User: A glutamate, set among leucines and an alanine, marks this site on a nuclear transport factor 2 family protein from Nocardia. The binder is an antibody Fv.

Target: MNYGKAVTAAEAYLKAIDGDDPQRVVDLFADEFTWEDPVGSEPLSDKTVLHQRYASAAGGIRVIQSGPIRGSHGNAAAAPFEFELRLEALGGPKRVRVVNIFTVNDAGLITSMKAYWSPEDIQDI

Starting binder: VH: QVQLVESGGGVVQPGRSLRLSCASSGFTDNPPDMHWVRQPPGKGLEWVAFILFFLNLKYYSDSVKGRFTISRDNSKNTVYLQMNSLRAEDTALYYCARYSGKYSEITGLAYWGQGTLVTVSS VL: EIVLTQSPSSLSASVQDRVTITCRASQVIDDRLAWFQQKPGKAPKLLIYAASTLQSGVPSRFRGSGSGTDFTLTISSLQPEDFATYYCQQNMSPELTFGGGTKVDIK

How should I read the comparisons?

Model: Structures and binding outcomes are all predictions, with no experiment behind them. Each round is compared with the template, the best design so far. H: and L: mark the heavy and light chains, each numbered sequentially. Target residues, like that glutamate, E88, have no prefix.

User: Summarise the binding consequence of L:R32Y+L:M92R.

Model: Enhanced binding is predicted, so this becomes the template. In CDR-L1, a hydrogen bond to G91's backbone gives way to tyrosine packing against G91 and G92, plausibly because glycines leave room for a flat ring. In CDR-L3, methionine has no stable contact, whereas arginine pairs backbone to backbone with G92, despite the like charge of nearby K94. Neither mutation can take sole credit.

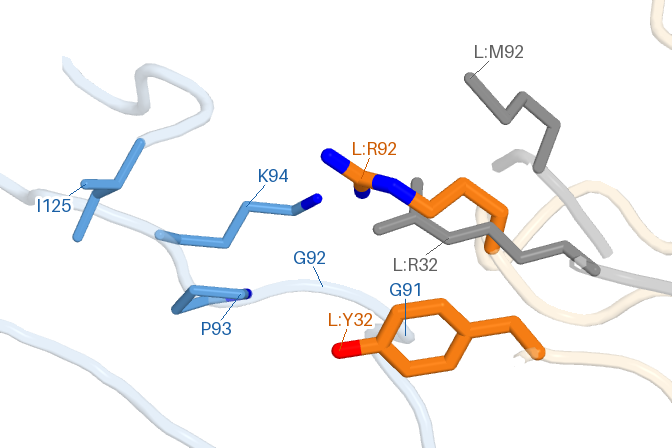
L:R32Y+L:M92R beside G91, G92, P93, K94 and I125, with old side chains gray, new ones orange and target residues blue. These views use one predicted model apiece and draw its polar contacts as dashes; the text goes by what most predictions agree on, which may be fewer bonds.

User: Rate H:I106D+L:S93V as positive, negative or null for affinity.

Model: Null, by prediction, so the template stays. In CDR-H3, isoleucine packing against E88 becomes an aspartate near that same negative charge. In CDR-L3, serine grazes L90, and valine also brushes K94 and D124. The contacts don't explain why the apparent repulsion costs so little.

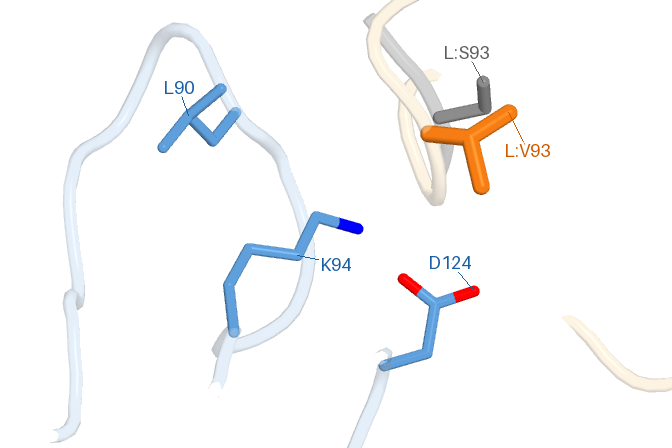
L:S93V with L90, K94 and D124.

User: How does H:N56D+H:Y99F alter the interaction?

Model: The modelled interaction is enhanced, and both mutations carry forward. In CDR-H2, asparagine only skims R53, while aspartate rests against S41. In CDR-H3, phenylalanine keeps tyrosine's packing on E88 and A89, suggesting the hydroxyl is dispensable. Either change could supply the gain.

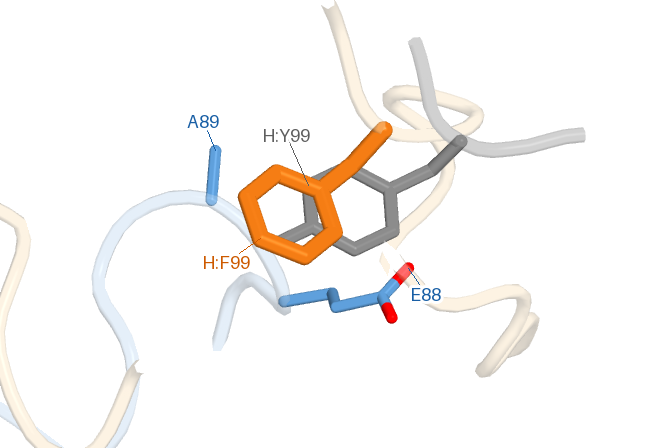
H:Y99F with E88 and A89.

User: With H:L52H+H:F99L, would the binder hold on more firmly?

Model: No, far less firmly in the prediction, and the pair is dropped. Position H:52, in CDR-H2, exchanges L90 for L87, while H:L99 keeps A89 but loses E88. The binder shifts, and H:D33 and H:F50 leave A89. A polar ring may suit this leucine-rich patch poorly, though the two effects can't be separated.

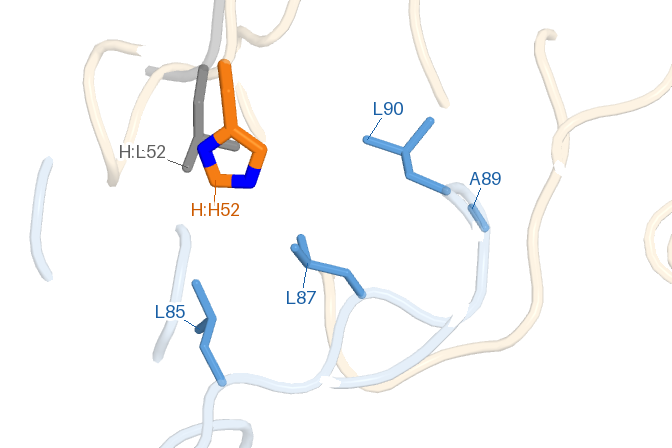
H:L52H with L85, L87, A89 and L90.

User: Does H:F99P damage the interface?

Model: No, it is predicted to benefit binding and joins the template. Proline still packs against E88 and A89. Neighbouring H:S100 gains backbone and side-chain hydrogen bonds to E88, although H:G108 loses its bond there, and H:F54 now reaches L87. Proline's rigidity may shape CDR-H3 around the glutamate.

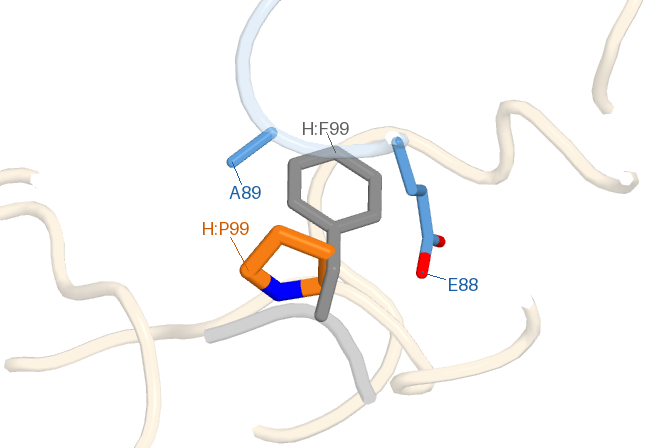
H:F99P with E88 and A89.

User: Could H:G108A weaken the interaction?

Model: Unlikely; predicted binding stays similar, and the template is unchanged. This CDR-H3 glycine only grazes E88, and alanine makes no lasting contact. H:I106 stops packing on E88, apparently at little cost.

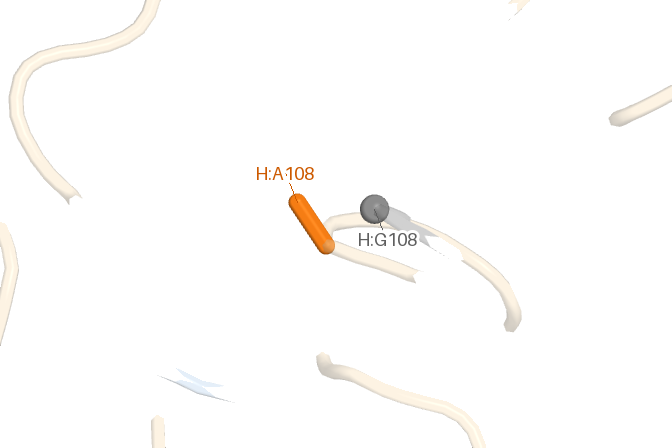
H:G108A, with no target residue near enough to draw.

User: What is the binding consequence of H:F54Q+H:Y103F?

Model: Greatly reduced binding is predicted, so neither is kept. H:F54, in CDR-H2, fills a pocket lined by R53, Y54, A57, I61, L85 and L87. Glutamine instead hydrogen-bonds to R53 and S56. In CDR-H3, H:Y103 packs against G59 and bonds to its backbone. Phenylalanine moves to S56, A57 and L85 through L87, with a backbone bond to E88, as the binder repositions. The new bonds probably can't repay the lost burial of H:F54, but either mutation may contribute.

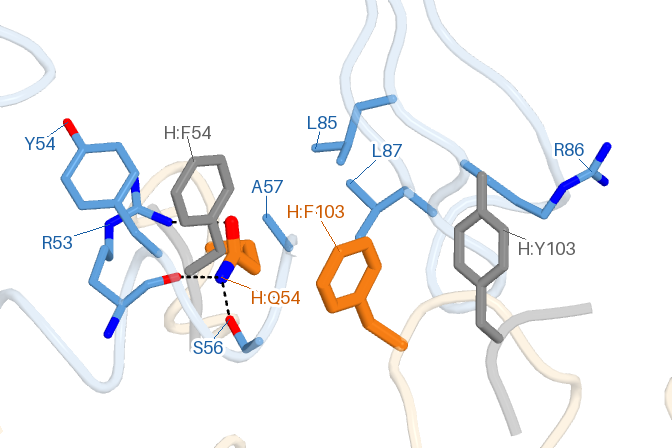
H:F54Q+H:Y103F with R53, Y54, S56, A57, L85, R86 and L87.

User: Is L:Y32T positive, negative or null for affinity?

Model: Strongly negative in the prediction, so tyrosine stays. Its ring lies against G91 and G92, while threonine finds no steady partner and seems too short. Further away, H:F50 loses L90 and H:F54 loses L87, suggesting that this ring helps seat the whole Fv.

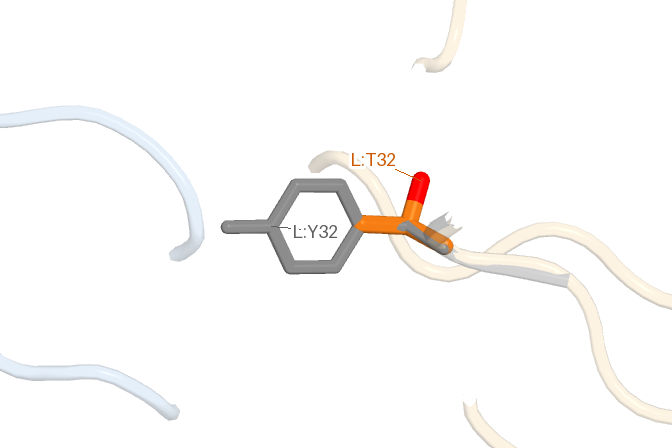
L:Y32T, with the old binder laid onto the new pose and no target residue close enough to draw.

User: State how L:R92Y alters the interaction.

Model: The computed interaction is sharply diminished, and arginine remains. Both residues pair with G92's backbone, but tyrosine loses the backbone hydrogen bond to K94. L:S93 also loses its bond to K94, and H:I106 leaves G91. Arginine may support a CDR-L3 shape that engages K94, though these contacts don't show how.

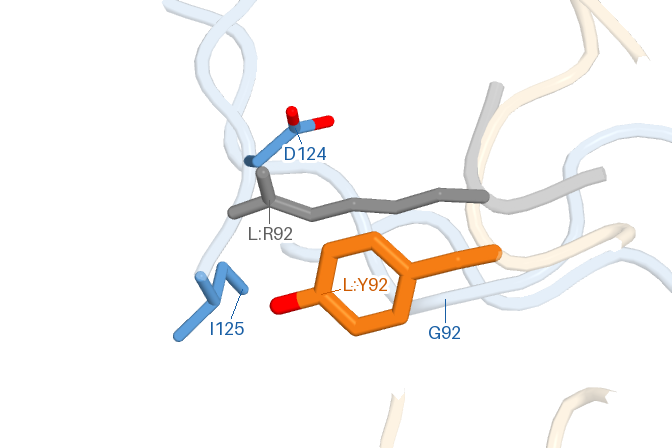
L:R92Y with G92, D124 and I125.

User: Would H:L52K give a firmer hold?

Model: No, a much weaker one is expected, and it is discarded. Leucine nestles against L87 and L90. With lysine, no reliable bound arrangement emerges, so there are no new contacts to read. Burying a charge between leucines would plausibly be costly.

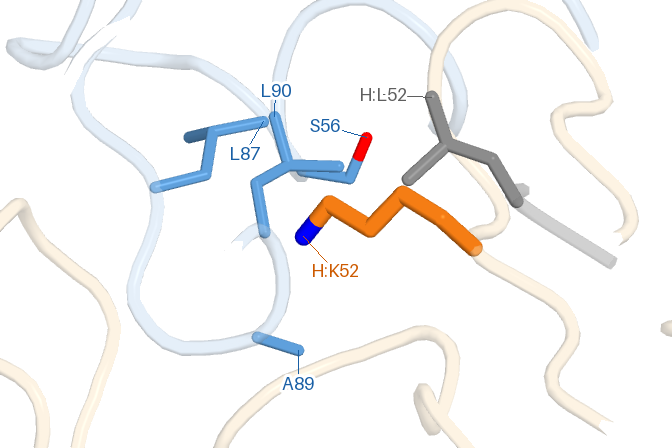
H:L52K with S56, L87, A89 and L90.

User: Can you tell me whether H:F54W+H:D56E damages the interface?

Model: Yes, predicted binding suffers, so the template stands. Tryptophan keeps most of the pocket contacts, trades L87 for F83 and adds a backbone hydrogen bond to R53. Glutamate preserves aspartate's backbone pairing with D37 and its packing on S41. Between them, H:L55 loses W35. The larger ring may fit less well, but it isn't tested alone.

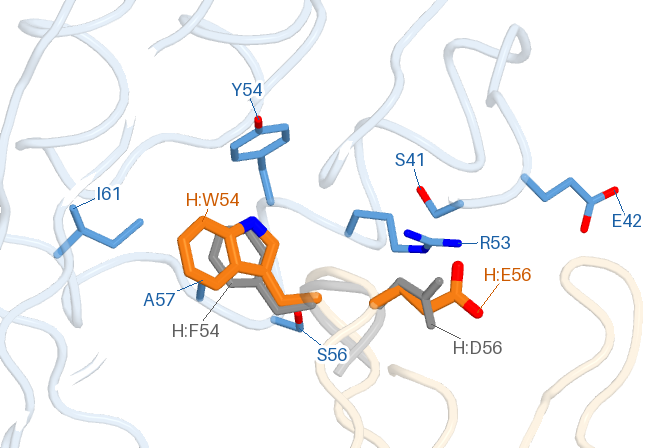
H:F54W+H:D56E with S41, E42, R53, Y54, S56, A57 and I61.

User: Might H:G101N weaken the interaction?

Model: Yes, it is predicted to, and glycine is retained. This CDR-H3 glycine's backbone hydrogen-bonds to E88, which asparagine merely brushes. L:R92 gains a bond to I125's backbone, but L:S93 loses K94 and H:F50 loses L90. Glycine probably allows a turn that points the backbone at the carboxylate.

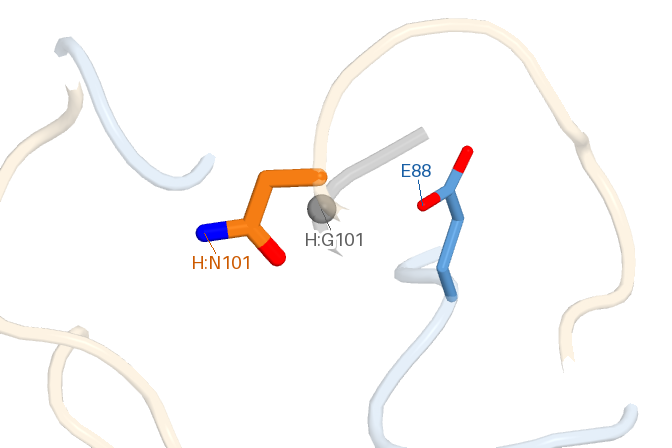
H:G101N with E88.

User: Summarise what H:F50A does to binding.

Model: Predicted binding is greatly reduced, so the template is kept. The CDR-H2 phenylalanine covers A89 and L90, and alanine holds neither. H:L52 picks up A89, but H:L55 loses W35 and D37, and H:K102 loses its backbone bond to E88. Removing the ring probably leaves a gap its neighbours can't fill.

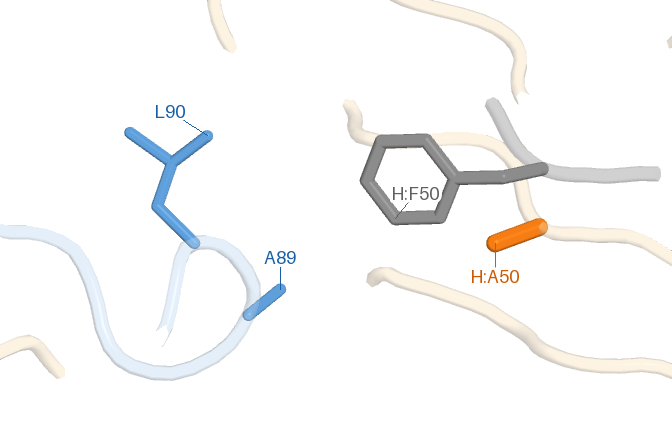
H:F50A with A89 and L90.

User: How would you rate H:L52F+H:F53R for affinity?

Model: Strongly negative, as modelled, and neither carries forward. H:F52 keeps L87 and L90 and adds A89. Next door in CDR-H2, H:F53 lies along the target's helix at Q52, R53 and S56, whereas arginine keeps only S56, bonding to its backbone. H:F54 also loses L87, and H:P99 loses E88. Crowding at H:52 or lost helix packing could be responsible.

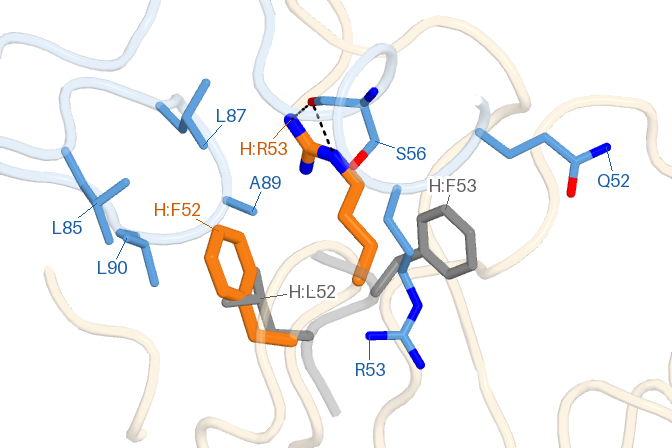
H:L52F+H:F53R with Q52, R53, S56, L85, L87, A89 and L90.

User: Which design comes out best, and what does this target want?

Model: The round five template, carrying H:N56D+H:Y99P+L:R32Y+L:M92R. Its predicted binding is far better than the start's, and its interface is modelled with confidence.

Final binder: VH: QVQLVESGGGVVQPGRSLRLSCASSGFTDNPPDMHWVRQPPGKGLEWVAFILFFLDLKYYSDSVKGRFTISRDNSKNTVYLQMNSLRAEDTALYYCARPSGKYSEITGLAYWGQGTLVTVSS VL: EIVLTQSPSSLSASVQDRVTITCRASQVIDDYLAWFQQKPGKAPKLLIYAASTLQSGVPSRFRGSGSGTDFTLTISSLQPEDFATYYCQQNRSPELTFGGGTKVDIK

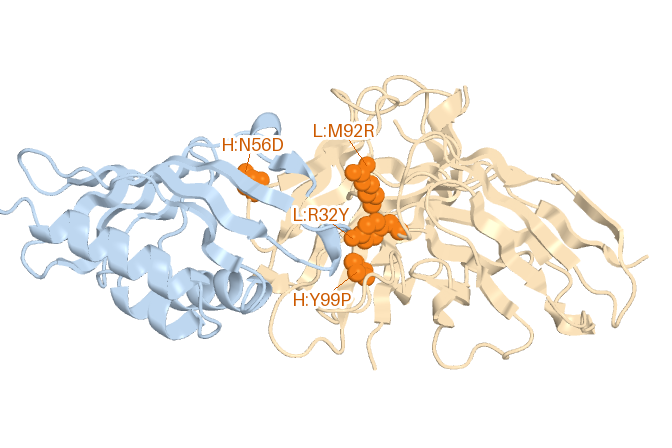
The whole final complex, with the target pale blue, the binder pale orange and side chains that differ from the start as orange spheres.

The predictions favor a hydrophobic CDR-H2, with H:F50 over A89 and L90 and H:L52 against L87 and L90. They also support keeping H:F53 on the helix and H:F54 in the pocket, though both change only in paired mutations. H:L55 and H:L57 cover W117, and H:D56 pairs with D37's backbone.

Around E88, they favor a CDR-H3 rich in hydrogen-bond donors: the backbones of H:S100, H:G101, H:K102 and H:T107, plus the serine and threonine hydroxyls. Proline is preferred at H:99 and glycine at H:101. From the light chain, they favor an aromatic L:Y32 against G91 and G92, and L:R92, whose backbone engages G92 and K94.

They argue against shrinking H:F50 or L:Y32, placing lysine at H:52, asparagine at H:101 or tyrosine at L:92, and, less conclusively, trading the CDR-H2 rings for polar side chains.